Client: The target is the acetolactate synthase small subunit: MRHIISILVMNEFGVLSRVVGLFSGRGFNIESLNVAETTDPSVSRMTIVSGGDEKILEQITKQLNKLVPVIKVYDFTDEAHIERELAMVKVSATADNRAEILRIIDIFRAKVIDVSPASYTVEVTGDEDKLEAMLELLRPFGIKEIVRTGRIAMARSPKTARSARTRTKKKNTGG

The starting minibinder is: ESPLLELLRLYIARAKRYTEEGDDARAEEIVSVMRAFGYLYKEYKESGEEPITPEEEEAFKEYFRLAREFLRRQRQ

Here is the predicted structure of the unmutated complex.
């Protein structure tokens, strides 16, 4: 089962290695890792996507919470969350298939970020389903290279207790 | 003509050609396209901003029928 774990950590020497070591030391396969500073430059958020046994994940979580620089551990696996990943995909392009490739890019609202005589490099952002769907359509042309950030995730805001007719055109808006 | 409808019509024509030619090597491509169009169909059906048109919906359904028929013939 795949797990999405978000970890807030203080930026201290060796903290990344200690966090990753808890996963690898227990045979947890890390599929992706993203790390960046928060609005507080002394604090970073790690997002780890990993497959493995839920019981072993509980052990890893306990060990993470024992690390002094670890501020908080979130497990988004079964919770409502927002996730995104950015990918850059270099796809082979010929005169015969160029229009088809560009149409696919447009449909997925991706962007051409580099062009050569034999390829397009395409930037796409989305969740896993979106990225996989676009890759499925591009694969027959030949994917020369893909560079991915790995997923980032944050908690989804709870829905407010509103009527089911919300987001309808409310005529009272200023304007 | 919408870019989505143009793409769907291209893939419909392609699937018809593959079936007519008996090109068994295309099964992996057909499966991949079915998966991608499954995502797009769901995305467009659930969209409140750009709802699927009747032509687009029929085109999705036509592609799925053709793809399933092509794959069914592979099992002969």
């Amino acid at each position: 089962m795949r797990h999405i774990i978000s970890i807030l950590v203080m930026n201290e020497f060796g903290v990344l290695s200690r966090v990753v070591g808890l996963f690898s030391g227990r045979g947890f396969n890390i599929e992706s890792l993203n790390v960046a500073e928060t609005t507080d430059p002394s604090v970073s958020r790690m997002t780890i996507v990993s497959g493995g046994d839920e019981k072993i994940l509980e052990q890893i979580t306990k060990q993470l919470n024992k690390l002094v620089p670890v501020i908080k551990v979130y497990d988004f696996t079964d919770e409502a969350h927002i996730e995104r990943e950015l990918a850059m995909v270099k796809v082979s392009a010929t005169a015969d298939n160029r229009a088809e490739i560009l149409r696919i890019i447009d449909i997925f609202r991706a962007k051409v970020i580099d062009v050569s005589p034999a390829s397009y490099t395409v930037e796409v952002t989305g969740d896993e389903d979106k990225l996989e769907a676009m890759l499925e359509l591009l694969r027959p042309f030949g994917i020369k290279e893909i560079v991915r950030t790995g997923r980032i995730a944050m908690a989804r805001s709870p829905k407010t207790a509103r009527s089911a007719r919300t987001r309808t055109k409310k005529k009272n808006t200023g304007g | 003509e919408s870019p989505l409808l143009e793409l769907l019509r291209l893939y419909i024509a392609r699937a018809k050609r593959y079936t007519e030619e008996g090109d068994d090597a295309r099964a992996e491509e057909i499966v991949s396209v079915m998966r991608a169009f499954g995502y797009l169909y769901k995305e467009y059906k659930e969209s409140g901003e750009e709802p699927i048109t009747p032509e687009e919906e029929e085109a999705f359904k036509e592609y799925f029928r053709l793809a399933r028929e092509f794959l069914r013939r592979q099992r002969q």

Consultant: Every structure and binding outcome here is a computed prediction, not a measurement.

Client: Might a binder with Leu7 to Trp, Arg14 to Lys and Val33 to Phe bind more poorly?

Consultant: Yes, far poorer binding is expected, with no reliable pose. Leu7 lay against the target's Arg103, Ile104 and Ile107, Arg14 formed a salt bridge with its Glu100, and Val33 touched its Leu137. The larger rings may crowd the interface.

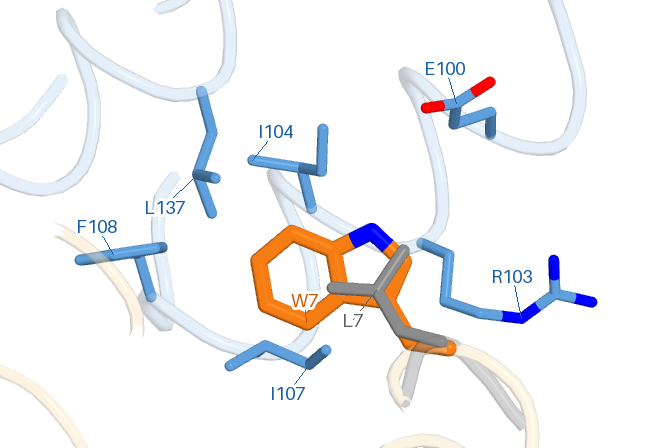
Leu7 to Trp, overlaid on the earlier pose near the target's Arg103, Ile104 and Ile107, with the old side chain gray, the new orange and target residues blue. Throughout, dashed lines are the polar contacts of just the one model drawn; some don't hold up in repeat predictions, and the text doesn't count them.

Client: Could Tyr11 to Asn, Tyr39 to Ile and Leu40 to Phe cost the binder some grip?

Consultant: Yes, the predicted grip loosens greatly, and placement becomes uncertain. Tyr11 hydrogen-bonded to the target's Glu100, Tyr39 covered its Phe108, Asp129, Lys130 and Ala133, and Leu40 met its Ile107 and Phe108. Shorter replacements probably cannot match the tyrosines' reach.

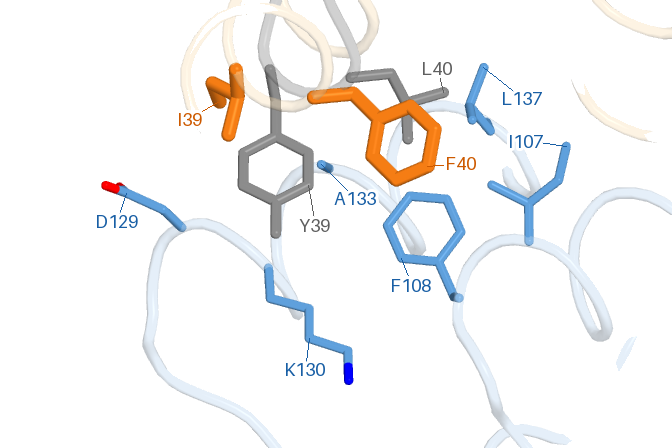
Tyr39 to Ile and Leu40 to Phe, near the target's Ile107, Phe108 and Lys130.

Client: Is binding impaired by Pro3 to Gln, Leu10 to Glu and Ala36 to Ile?

Consultant: Yes, severely in the prediction, which finds no convincing pose. Pro3 only grazed the target. Leu10 rested on the target's Glu100, which could repel a glutamate, and Ala36 sat against its Ala133 and Leu137, where isoleucine may not fit.

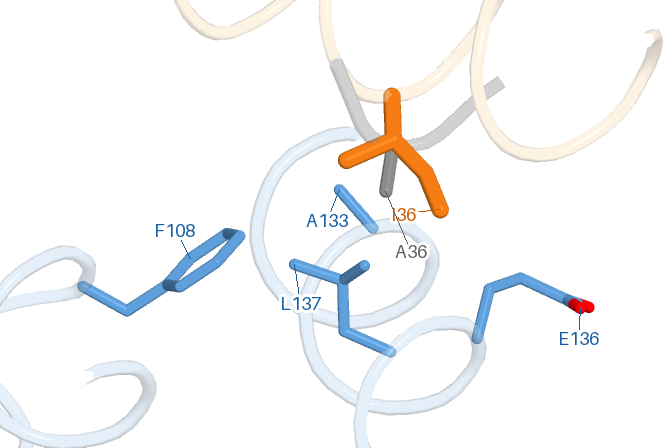
Ala36 to Ile, beside the target's Ala133, Glu136 and Leu137.

Client: Is the mutant with Tyr11 to Phe, Glu29 to Arg and Ala36 to Gly an improvement?

Consultant: No, it's a large predicted step backward, again without a trustworthy pose. Glu29 had no lasting contact. Phenylalanine lacks the hydroxyl for bonding to the target's Glu100, while glycine removes a packing methyl and may destabilize the second helix.

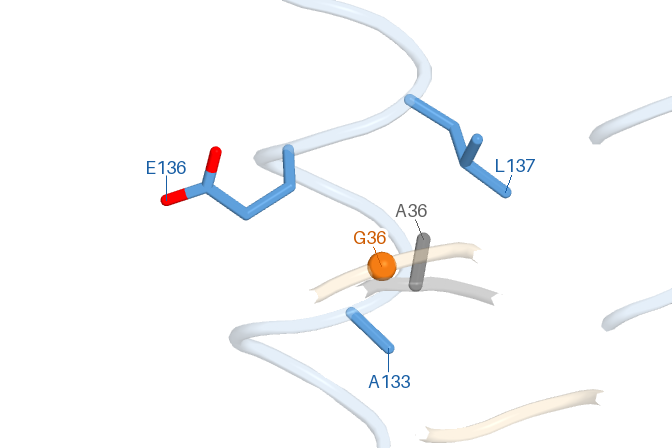
Ala36 to Gly, facing the target's Ala133 and Leu137.

Client: Explain briefly how Glu6 to Gln, Ala27 to Leu and Glu50 to Asp change binding.

Consultant: They boost predicted binding, and this mutant becomes the running best. Gln6 replaces a salt bridge to the target's Arg103 with a hydrogen bond. Position 27 stays off the interface, and Asp50 drops the salt bridge to the target's Arg109. The binder's Ala36 gains a backbone hydrogen bond to the target's Glu136, which Ser32 largely releases. These trades don't clearly explain the gain.

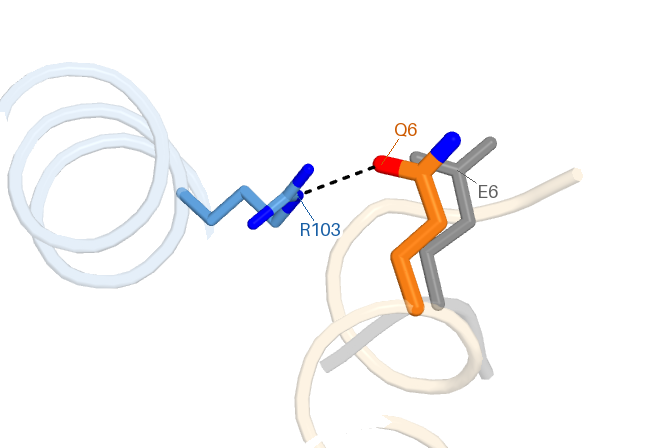
Glu6 to Gln, beside the target's Arg103.

Client: Might Val33 to Gln, Ala36 to Gln and Glu56 to Leu weaken binding?

Consultant: Yes, much poorer binding is expected. Gln33 keeps valine's contact with the target's Leu137 and hydrogen-bonds to its Glu136 backbone; position 56 makes no steady contact. Gln36 keeps alanine's neighbors but loses the backbone hydrogen bond, and the binder's Tyr39 leaves the target's Phe108. Extra bulk at 36 may disturb the packing.

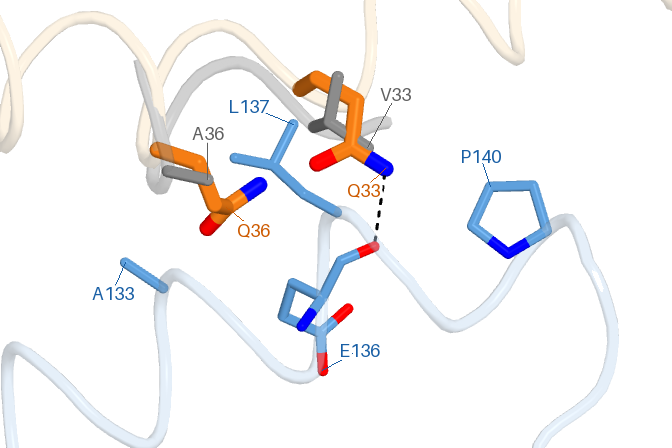
Ala36 to Gln and Val33 to Gln, near the target's Ala133, Glu136 and Leu137.

Client: Could Ser32 to Arg, Ala36 to Gln and Gly48 to Glu loosen the grip?

Consultant: Yes, the modelled grip loosens sharply, leaving no dependable pose. Ser32 only brushed the target's Glu136 and Gly48 had no regular partner, so I suspect the loss of the closely packed Ala36.

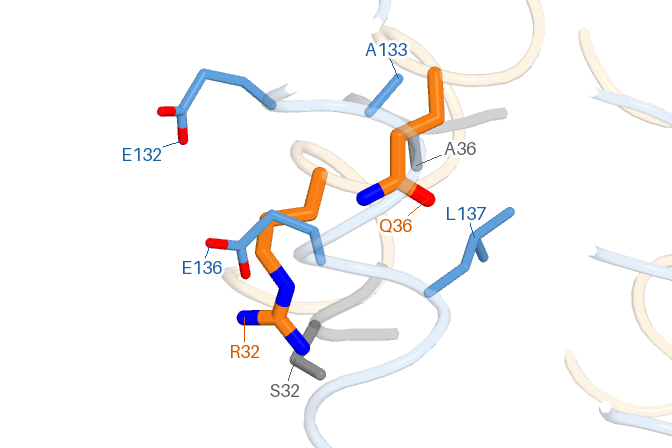
Ala36 to Gln and Ser32 to Arg, near the target's Glu132, Ala133 and Glu136.

Client: Is binding impaired by Ser32 to Arg, Val33 to Gln and Leu71 to Glu?

Consultant: Not at all; predicted binding is enhanced, making this the running best. Gln33 still rests on the target's Leu137, Glu71 is off the interface, and Arg32 approaches the target's like-charged Arg139, so the gain has no obvious source. Still, Arg32 and Gln33 are tolerated with Ala36 intact, deepening suspicion of Gln36.

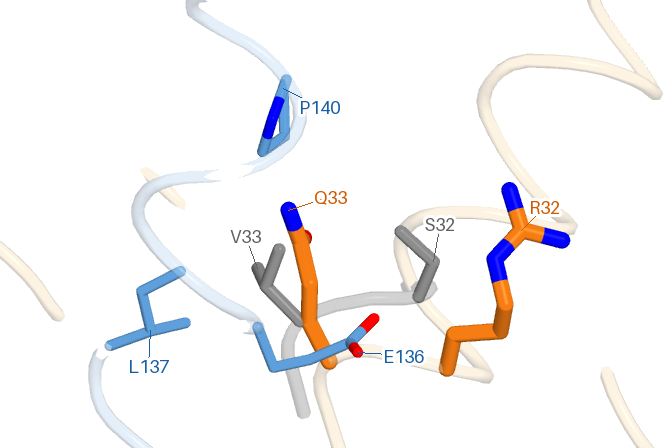
Val33 to Gln and Ser32 to Arg, near the target's Glu136, Leu137 and Pro140.

Client: Do Ile30 to Val, Ala36 to Gln and Glu56 to Leu improve on the running best?

Consultant: No, the prediction is a big step backward, with no settled pose. Only Ala36 held steady contacts, with the target's Ala133, Glu136 and Leu137. Crowding by glutamine is plausible, though that substitution never appears alone.

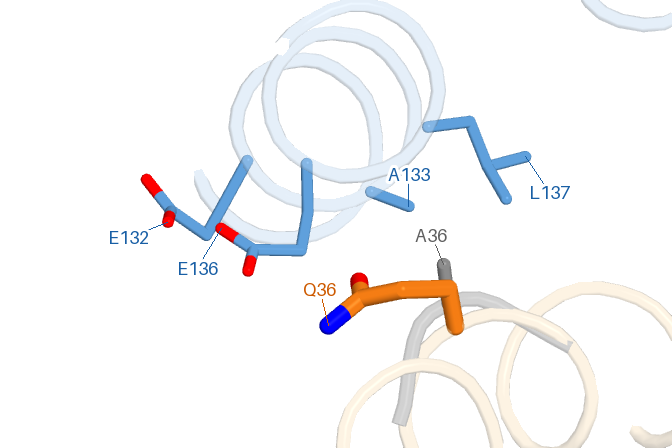
Ala36 to Gln, near the target's Ala133, Glu136 and Leu137.

Client: How do Glu29 to Asp, Gln33 to Leu and Glu49 to Leu change binding?

Consultant: They heavily erode predicted binding. The shorter Asp29 loses the target's Pro140, and Leu49 gives up a faint contact with its Lys169. Leu33 touches the target's Glu136 as well as Leu137, but the pose shifts and the binder's Ala36 leaves Glu136. Added hydrophobic contact evidently guarantees nothing.

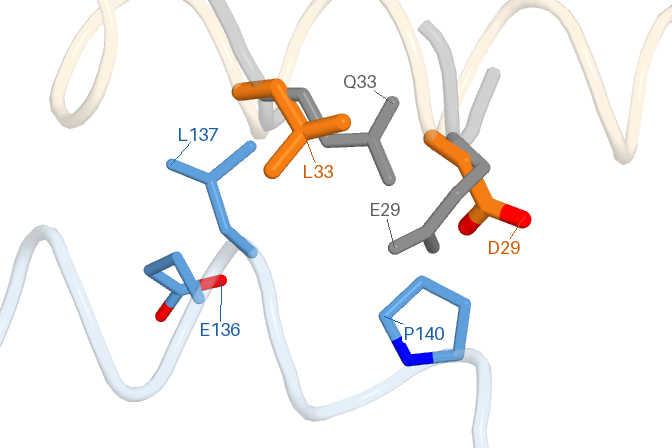
Gln33 to Leu and Glu29 to Asp, near the target's Glu136, Leu137 and Pro140.

Client: Might the mutant with Arg17 to Lys, Lys45 to Arg and Gln74 to Ala bind more poorly?

Consultant: No; predicted binding is similar, and the running best stays. None of these positions steadily contacts the target before or after, and both basic residues keep their charge, which probably explains the tolerance.

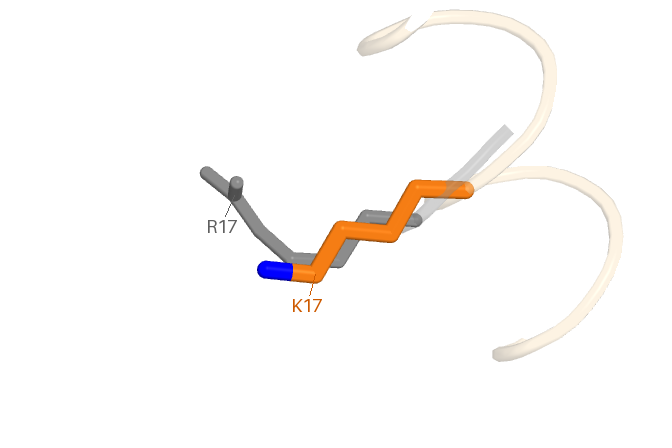
Arg17 to Lys, with no target residue close enough to draw.

Client: Could Leu4 to Glu, Arg32 to Gln and Leu40 to Val cost some grip?

Consultant: Yes, the computed grip loosens considerably. Gln32 removes the like-charge pairing with the target's Arg139, but Glu4 puts a charge against its hydrophobic Ile107. The shorter Val40 keeps the target's Phe108 and loses Ile107, suggesting poorer coverage of this nonpolar patch.

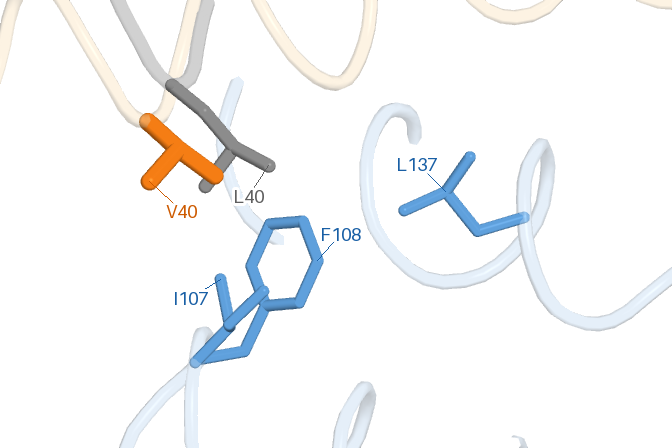
Leu40 to Val, near the target's Ile107 and Phe108.

Client: Is binding impaired by Gln6 to Thr, Glu43 to Leu and Glu46 to Asp?

Consultant: Yes, it is predicted to be impaired. Thr6 still touches the target's Arg103 but loses the hydrogen bond, perhaps through shorter reach. Leu43 cannot keep glutamate's salt bridge with the target's Arg165, and position 46 stays unengaged. Either lost bond could matter.

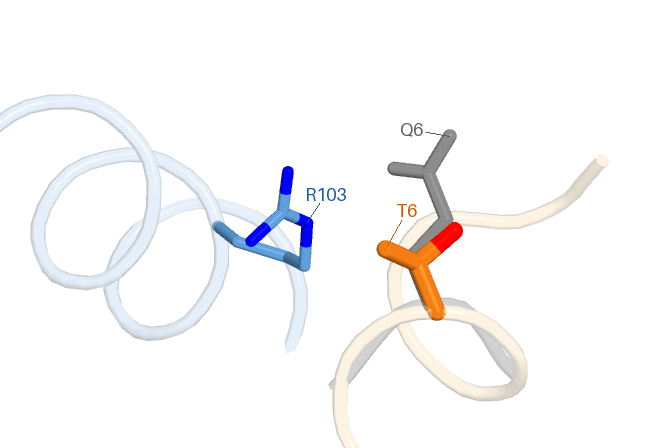
Gln6 to Thr, beside the target's Arg103.

Client: Is the mutant with Pro3 to Ser, Leu4 to Lys and Leu40 to Glu an improvement?

Consultant: No, it's a major predicted step backward, with no credible pose. Pro3 was marginal, but both leucines covered the target's Ile107, and Leu40 also its Phe108. Burying charges there is probably costly.

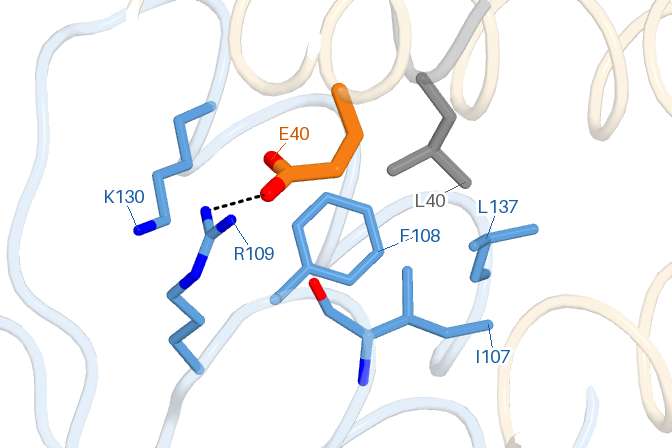
Leu40 to Glu, near the target's Ile107, Phe108 and Arg109.

Client: Explain how Leu4 to Ile, Tyr11 to Ser and Glu49 to Met change binding.

Consultant: They erode predicted binding. Ile4 keeps the target's Ile107, and Met49 swaps a glancing contact with its Lys169 for one with Arg109. Ser11 loses both the hydrogen bond and the packing with the target's Glu100, the likeliest cause.

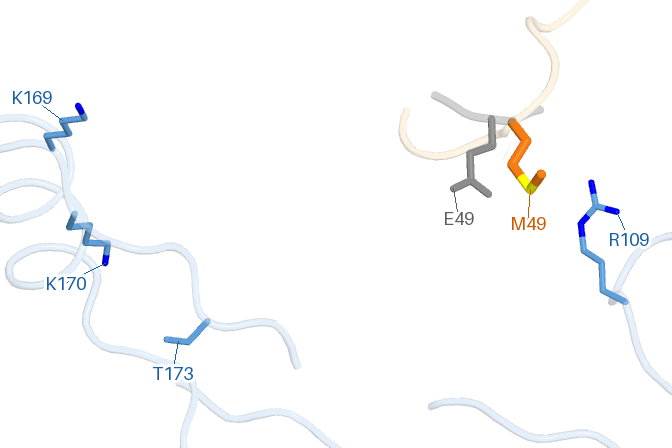
Glu49 to Met, near the target's Arg109 and Lys169.

Client: Which design is best overall?

Consultant: The one carrying Glu6 to Gln, Ala27 to Leu, Ser32 to Arg, Val33 to Gln, Glu50 to Asp and Leu71 to Glu. It has a confident modelled interface and is predicted to bind far better than the start: ESPLLQLLRLYIARAKRYTEEGDDARLEEIVRQMRAFGYLYKEYKESGEDPITPEEEEAFKEYFRLAREFERRQRQ

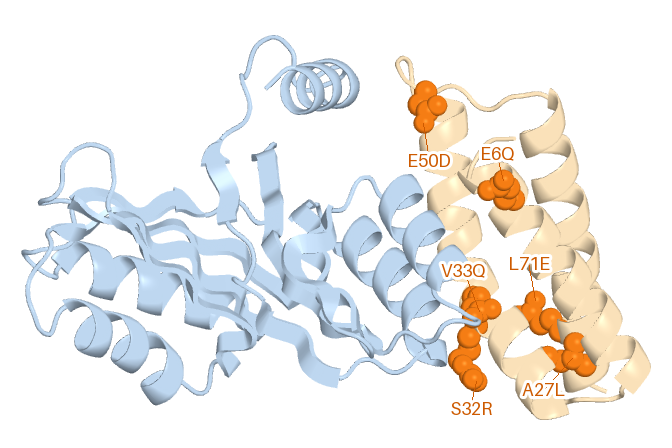
The final complex, with the target pale blue, the binder pale orange and substituted side chains as orange spheres.

Client: What does this target want from a binder?

Consultant: Substitutions came in groups, so individual preferences are inferences. The predictions favor leucines at binder positions 4, 7 and 40 over the target's patch of Ile104, Ile107 and Phe108, with the broad ring of Tyr39 alongside. They favor small Ala36 against the target's Ala133 and Leu137, with Gln33 and Phe37 also on Leu137.

Around this core, they favor Leu10, Tyr11 and Arg14 at the target's Glu100, Gln6 hydrogen-bonding to its Arg103, and Glu29 reaching its Pro140. Acidic side chains suit the target's Arg165 and Arg109, which form salt bridges with Glu43 and Asp50 in the final model.

They disfavor charges on the hydrophobic patch, larger rings at 7, 33 or 40, shortening the tyrosines, and either enlarging or removing Ala36's methyl.